# Reading side-chain mutations in a minibinder against YafQ

The target, the mRNA interferase toxin YafQ: MYNIRPTTKFQKDLKRVKKRGFDISLLTDIIKKLAAGEPLPEKNRDHQLSGDYAGCRECHITPDWLLIYEVDGDELILYLTRTGSHSDLF

The starting design, a helical minibinder of 87 residues: NMKDSEVAKIIKRNDKLMAEYGKAVKKLDKKSTDREFGMLLVALLNVDVLAKYSIKHSDNKKHVKILKKQLKIVQKLEKGWLKKINQ

Modelled complex:
């Protein structure tokens, strides 16, 4: 079980996806599973990132809506790093 | 240590606040409120996970302590946030 912390960039990203009318319940469902330490279903395509996001993972809330996150297993923290479309984040 | 019935009431209220979160977004159109919305969403998520964990696990004193802190955050942000959307 992990304590959830957003980045400043995630809070800005959240505003953008909210204004686009994205269903926030889909995002919160995924975050609840991650914070509980539950594995995500295969449809969410959860995987490790490299490059500028080394140390982070990515999952698909929907096919075109991504969540970038990082787990600190030592401090039991789930960092919400970024969210949005691929073009928003890359 | 909180009783299970008290925790269950927290979960019910928290679910209602989370369901209302998306509706209130359209009524708030000021940049200063985006930080409050982000922190409110995260506090609501933390309350949900910690409260459900606390019901399922008897060794939960640390989790209840963190839950109480998150509830204070929710209460403060909810009061400010609801005031803004009702004006």
């Amino acid at each position: 079980m992990y304590n959830i912390r957003p980045t400043t960039k995630f809070q800005k990203d959240l505003k953008r996806v909210k204004k686009r009318g994205f269903d926030i319940s889909l995002l919160t469902d995924i975050i609840k599973k991650l914070a509980a330490g539950e594995p995500l279903p295969e449809k969410n395509r959860d995987h490790q990132l490299s490059g500028d996001y080394a140390g982070c993972r990515e999952c698909h809330i929907t096919p075109d809506w991504l969540l970038i996150y990082e787990v600190d297993g030592d401090e039991l923290i789930l960092y919400l790093t970024r969210t949005g479309s691929h073009s928003d984040l890359f | 240590n909180m009783k299970d019935s008290e925790v269950a009431k927290i979960i019910k209220r928290n679910d209602k606040l989370m369901a209302e979160y998306g509706k209130a977004v359209k009524k708030l159109d000021k940049k200063s409120t985006d930080r409050e919305f982000g922190m409110l969403l995260v506090a609501l998520l933390n309350v949900d996970v910690l409260a459900k964990y606390s019901i399922k696990h008897s060794d939960n004193k640390k989790h209840v302590k963190i839950l109480k802190k998150q509830l204070k955050i929710v209460q403060k942000l909810e009061k400010g946030w609801l005031k803004k959307i009702n004006q």

The binder's second helix lies across a site formed by the target's N-terminal residues Met1, Ile4 and Pro6 and a helical surface that includes Thr28, Ile31, Lys32 and Ala35. The binder's first helix and the loop after it reach target Lys18 and Lys19. All structures and binding effects described here are computed, not measured. Each round makes one mutation in the working design, the best sequence up to that point, and is judged against it.

## The middle of helix 2

What is modeled in round 1 is L45K, and it appears to impair binding severely. Binder Leu45 rests against target Thr28, Ile31 and Lys32, whereas the lysine variant cannot be placed on the target with confidence. A likely reason is that a charged group must give up water to occupy a spot suited to a hydrocarbon side chain.

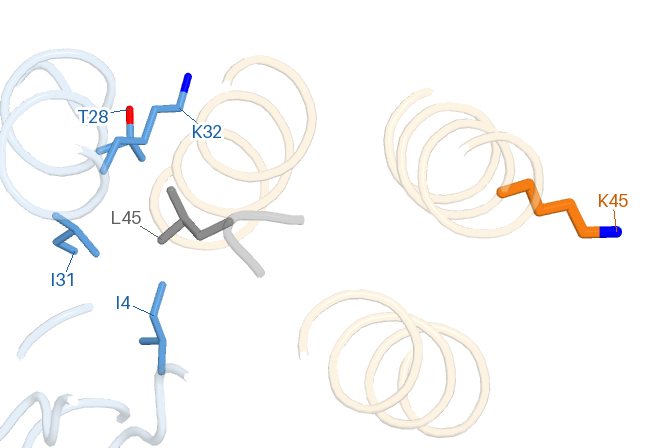
L45K near target Ile4, Thr28, Ile31 and Lys32, with the variant laid onto the earlier pose, the old side chain in gray, the new one in orange and target residues in blue. Only one of the repeated predictions is pictured each time, with dashes for its possible hydrogen bonds; the description keeps to bonds found in a majority of the models.

In round 2, it would seem that L45H leaves predicted affinity far lower. Again there is no reliable pose from which to read new contacts. Histidine is usually uncharged, so its polarity or its rigid, flat shape may be enough to spoil the fit that leucine provides. The starting sequence remains the working design.

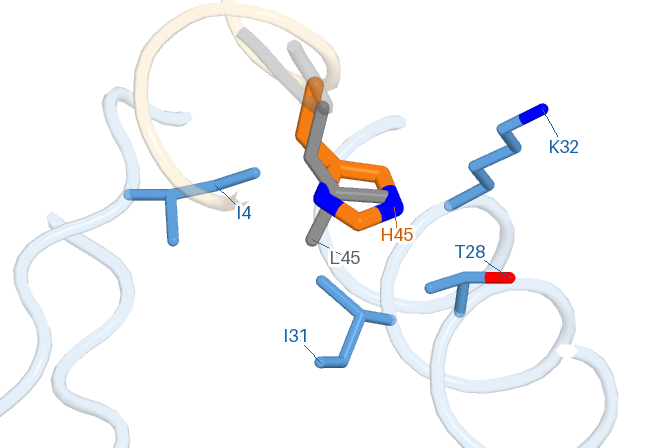
L45H with target Ile4, Thr28, Ile31 and Lys32.

## Helix 1 and the following loop

Due to V25F in round 3, the modeled interaction is reinforced. Binder Val25 touches only target Lys18, while the larger phenylalanine also reaches target Val17 and Ile24. A backbone hydrogen bond forms as well, between binder Leu28 and target Lys18. The ring plausibly helps by covering nonpolar surface beyond valine's reach, and V25F joins the working design.

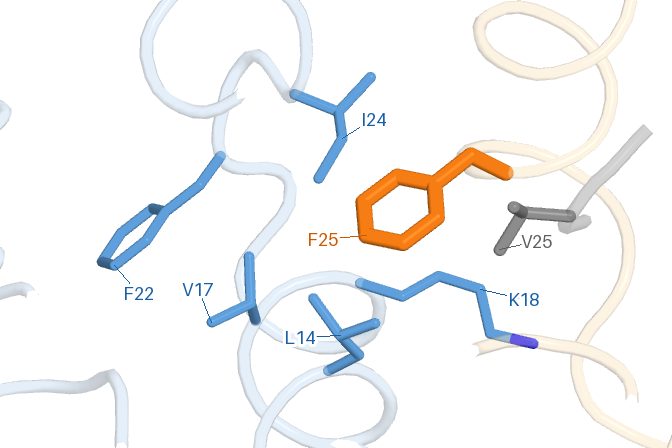
V25F among target Leu14, Val17, Lys18, Phe22 and Ile24.

Should the binder carry D29E, as in round 4, its predicted affinity will hold about steady. Binder Asp29, a loop residue, began with a salt bridge to target Lys19 but by now only grazes target Lys18. Glutamate finds no lasting partner. The pose shifts, so that binder Phe25 loses its contacts while binder Asp48, Val49 and Glu78 engage target Lys32. These gains and losses may cancel, and Asp29 stays.

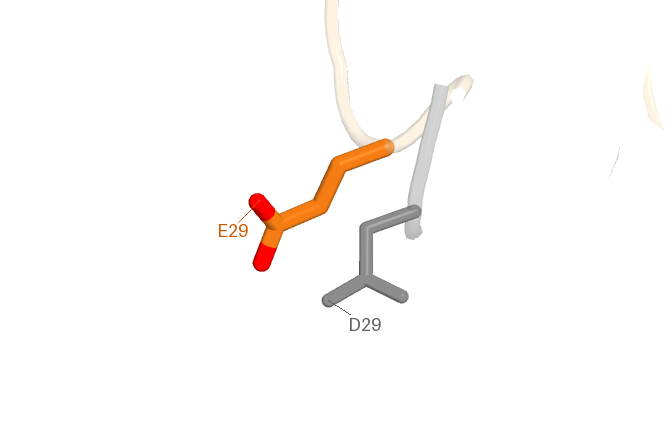
D29E, with the old binder laid onto the new pose and no target residue close enough to draw.

Bearing the S5K substitution in round 5, the binder is predicted to bind much more strongly. Neither serine nor lysine at this helix 1 position makes steady contact with the target, so local contacts do not explain the result.

The pose does change. Binder Met39 now packs against target Pro6 and Gln11, binder Asp48 forms a salt bridge with target Lys32, and binder Phe25 leaves target Val17, Lys18 and Ile24. The benefit may come from this new seating of helix 2. The working design becomes S5K/V25F.

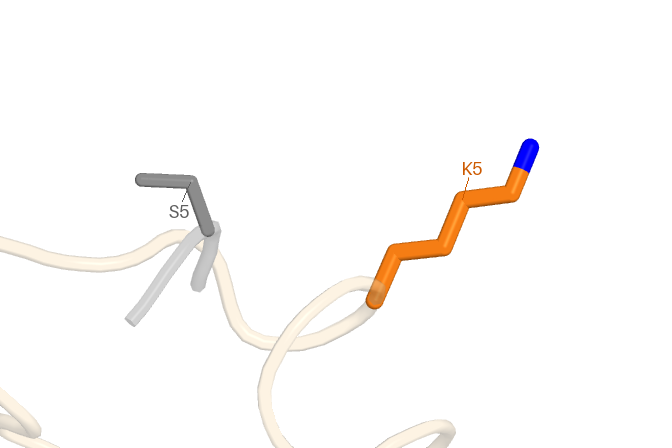
S5K, with the old binder superimposed on the new pose and no target residue within drawing range.

## The start of helix 2

Round 6 models D34E, which appears to leave binding essentially unaffected. Binder Asp34 lies against target Gln11, Lys12 and Lys15 and forms a salt bridge with Lys15. Glutamate still touches both lysines but loses the bridge and the Gln11 contact. Perhaps a negative charge near these lysines serves about as well as an exact pairing. The mutation is not kept.

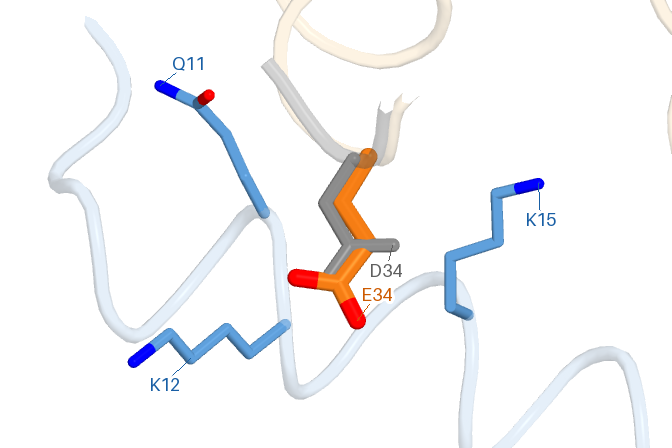
D34E beside target Gln11, Lys12 and Lys15.

## Along helix 3

It would seem that Q75M, in round 7, leaves computed affinity much lower. Neither side chain holds a contact with the target, yet binder Met39 loses target Gln11 and binder Trp81 loses target Leu14. The effect looks indirect, and the contacts do not show how exchanging a polar amide for methionine brings it about. Gln75 is retained.

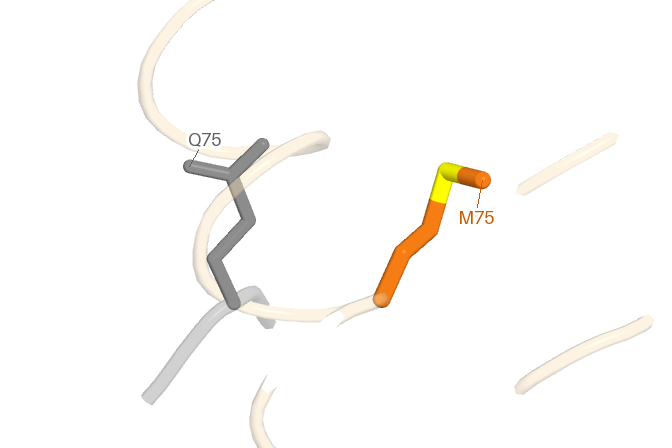
Q75M, with the old binder laid onto the new pose and no target residue near enough to show.

With I85F in round 8, the predicted interaction is strengthened. Binder Ile85 meets only target Lys18. Phenylalanine spans target Leu14, Lys18 and Ile24 and adds a backbone hydrogen bond with Lys18, while binder Val49 gains a contact with target Ala36.

Leucine, isoleucine and the hydrocarbon stem of a lysine offer a nonpolar surface that a broad ring probably covers well. This patch overlaps the one binder Phe25 occupied before the pose moved. The working design is now S5K/V25F/I85F.

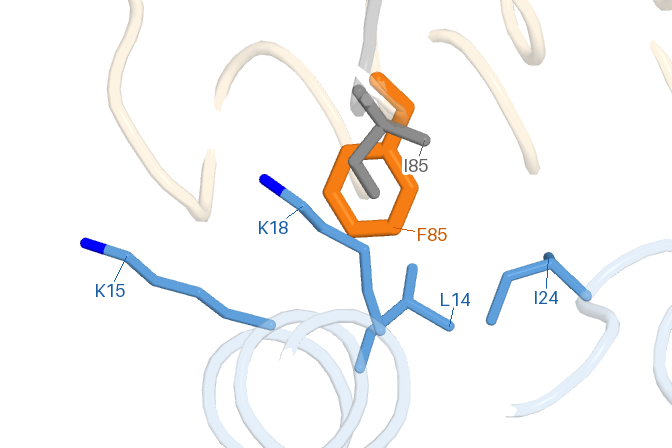
I85F with target Leu14, Lys15, Lys18 and Ile24.

If the binder carries N86F, as in round 9, its affinity is expected to fall sharply. Binder Asn86 only brushes target Lys18, and phenylalanine here makes no stable contact. Binder Leu41 gains target Leu14, but binder Phe85 loses it, and binder Met39 and Val49 lose target Pro6 and Ala36, respectively. The added ring seems to disturb existing packing without finding a surface of its own, so Asn86 stays.

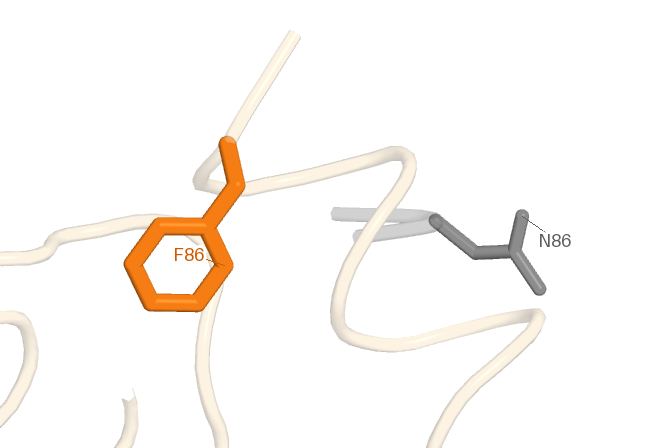
N86F, with the old binder overlaid on the new pose and no target residue close enough to appear.

## Where helix 2 meets the target's N-terminus

Bearing V49W in round 10, the binder binds less strongly in the model. Binder Val49 sits among target Met1, Lys32, Ala35 and Ala36. Tryptophan keeps these neighbors, adds target Tyr2 and Ile4, and hydrogen bonds to the Tyr2 backbone. Nearby, binder Asn46 gains a hydrogen bond to target Asn3, while binder Leu50 loses target Met1.

More contact need not mean a better fit. The bulky indole may crowd a space that valine fills comfortably, and the working design keeps Val49.

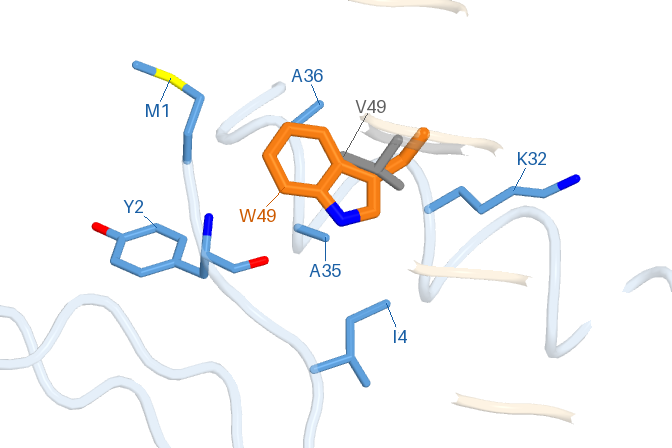
V49W among target Met1, Tyr2, Ile4, Lys32, Ala35 and Ala36.

The mutation modeled in round 11 is K52Q, and it appears to make little difference to binding. Binder Lys52 places a positive charge close to target Lys32, while neutral glutamine makes only glancing contact with that residue. The repulsion may be weak to begin with, since flexible lysines can turn toward water and binder Asp48 supplies a countercharge. Lys52 remains.

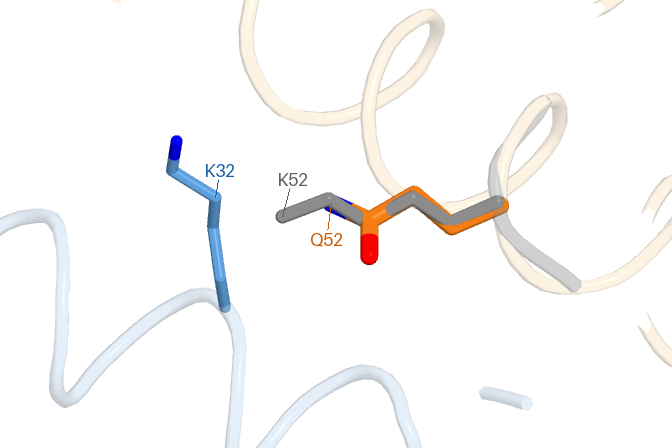
K52Q next to target Lys32.

In round 12, L50Y would seem to leave predicted affinity far lower. Binder Leu50 touches target Met1. Tyrosine extends to target Tyr2 and Asn3 as well, hydrogen bonding to the Asn3 backbone, and the pose shifts.

Binder Phe25 recovers its earlier contacts, but binder Met39, Leu41 and Val49 part from target Pro6, Thr28 and Lys32, respectively. Making room for the ring probably unseats helix 2, at a cost the new contacts do not repay. Leu50 is kept.

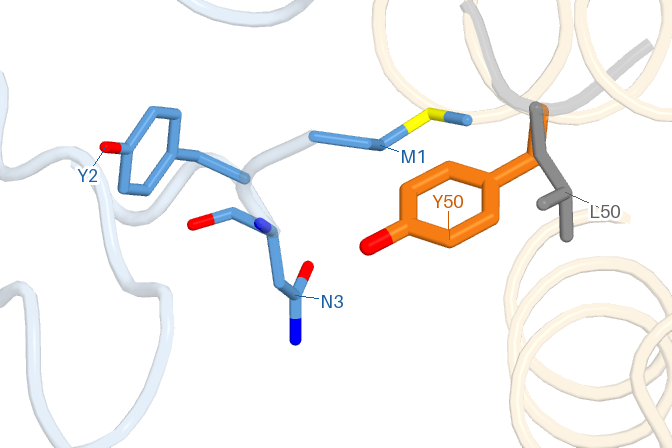
L50Y alongside target Met1, Tyr2 and Asn3.

Due to Y53L in round 13, the computed interaction is weakened. Binder Tyr53 lies against target Met1. Leucine keeps that contact and adds target Ala36, and binder Asp34 picks up target Gln11, so the contacts alone do not account for the decline. One possibility is that an aromatic face suits methionine's polarizable sulfur better than a branched aliphatic chain does. Tyr53 stays.

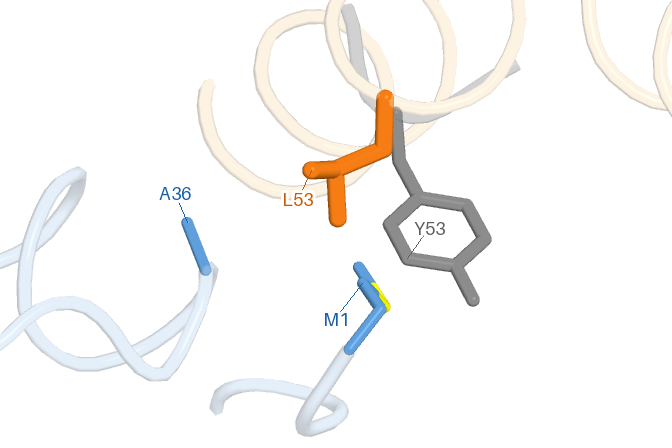
Y53L with target Met1 and Ala36.

## Facing the target's Ile24 to Lys32 stretch

Should the binder carry L45E, as in round 14, its predicted affinity will drop steeply. Like leucine, glutamate contacts target Thr28, Ile31 and Lys32, but it forms no salt bridge with that lysine. A carboxylate shielded from water without a partner is costly. Together with the lysine and histidine variants, this suggests that binder position 45 needs a nonpolar side chain, and Leu45 is retained.

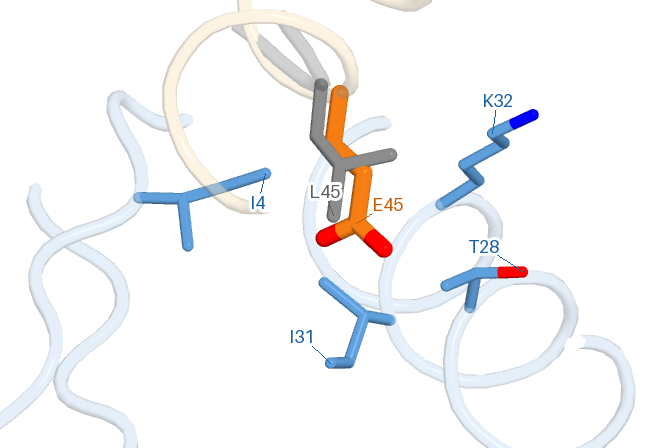
L45E facing target Ile4, Thr28, Ile31 and Lys32.

Carrying L82T in round 15, the binder is modeled to bind with about the same strength. Both leucine and threonine at this helix 3 position touch target Ile24, although binder Val49 loses target Ala36 in the variant. Threonine's methyl group may supply all the nonpolar contact needed here. With no clear gain, the working design is unchanged.

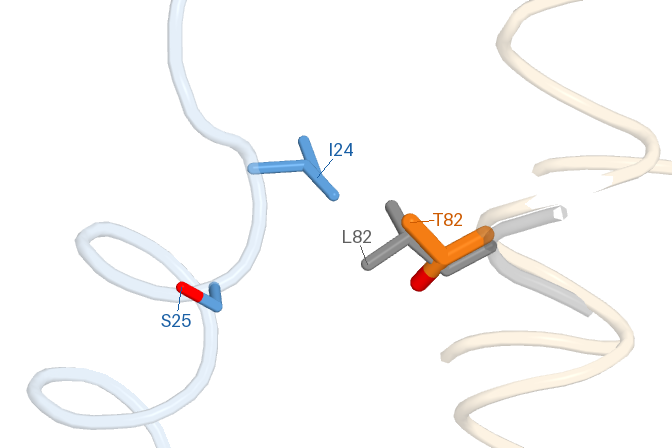
L82T near target Ile24 and Ser25.

## Other positions around helix 2

What is modeled in round 16 is M39S, and binding appears largely unaffected. Binder Met39 packs against target Pro6 and Gln11, whereas the short serine only skims Gln11. That packing arrived with S5K, but its removal costs little, so it is unlikely to be the main source of that round's improvement. The mutation is not carried forward.

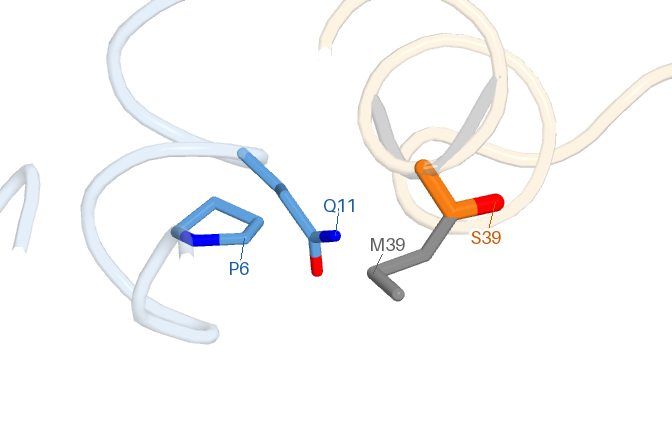
M39S beside target Pro6 and Gln11.

It would seem that A51I, in round 17, leaves predicted affinity roughly where it was. Neither binder Ala51 nor the larger isoleucine keeps in contact with the target. The extra hydrophobic bulk presumably has no target surface to cover, and alanine stays.

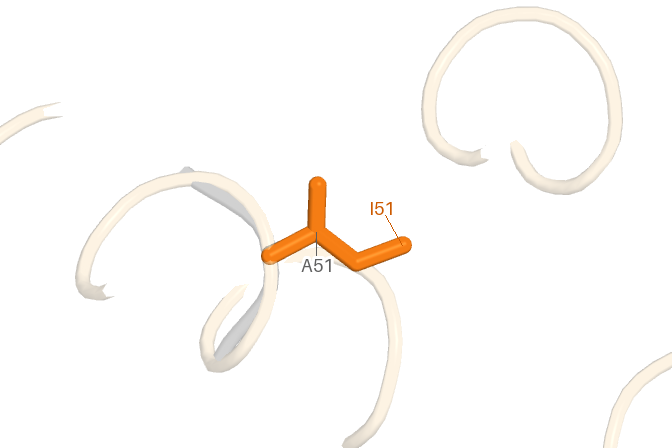
A51I, with no target residue close enough to draw.

With V47L in round 18, the modeled interaction is essentially undisturbed. Binder Val47 has no steady partner on the target, and neither does leucine. A conservative exchange away from the contact surface probably changes little that the target meets, so Val47 is kept.

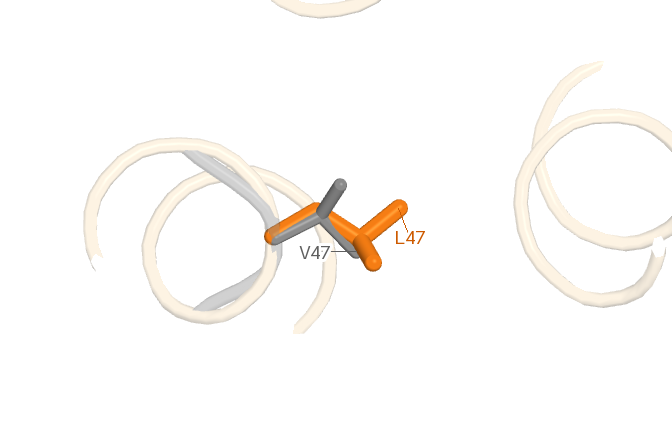
V47L, with no target residue within drawing range.

## The whole interface

The best design overall is S5K/V25F/I85F, which has a confidently modeled interface and is predicted to bind far better than the starting design.

Its sequence: NMKDKEVAKIIKRNDKLMAEYGKAFKKLDKKSTDREFGMLLVALLNVDVLAKYSIKHSDNKKHVKILKKQLKIVQKLEKGWLKKFNQ

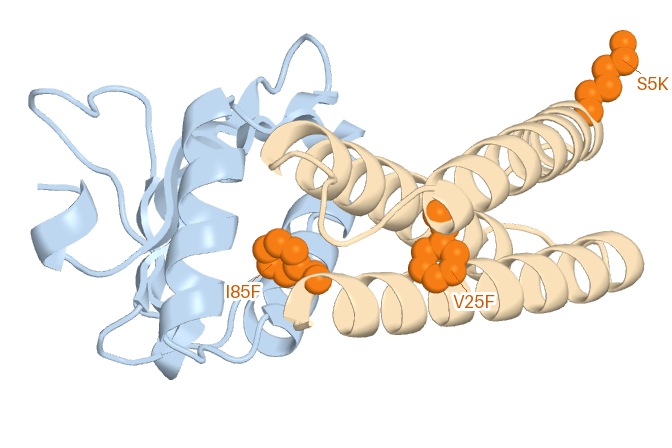
The final complex, with the target in pale blue, the binder in pale orange and the side chains changed by S5K/V25F/I85F as orange spheres.

The predictions favor a binder that lays a mostly nonpolar face of helix 2 across YafQ. At its center, binder Leu45 meets target Thr28, Ile31 and Lys32. Toward target Met1, the preferred binder residues are a compact Val49, an aliphatic Leu50 and an aromatic Tyr53. On helix 3, the models favor an aromatic ring at position 85 to cover target Leu14, Lys18 and Ile24.

Other contacts are present in the final model but were never tested by mutation. Binder Leu41, Val42 and Trp81 add packing, binder Asn46 hydrogen bonds to the backbone of target Ile4, and binder Asp48 and Glu78 form salt bridges with target Lys32. Binder Lys5 is favored without any steady contact, while binder Phe25 helped in an earlier pose and has an uncertain role in the final one. Binder positions 29, 34, 39, 47, 51, 52 and 82 tolerate the substitutions tried.

The predictions argue against charged or polar side chains at binder position 45, bulky rings at 49 and 50, and trading the ring at 53 for leucine. They also disfavor methionine at 75 and phenylalanine at 86, where a polar residue gives way to a hydrophobic one that finds no target surface to rest on.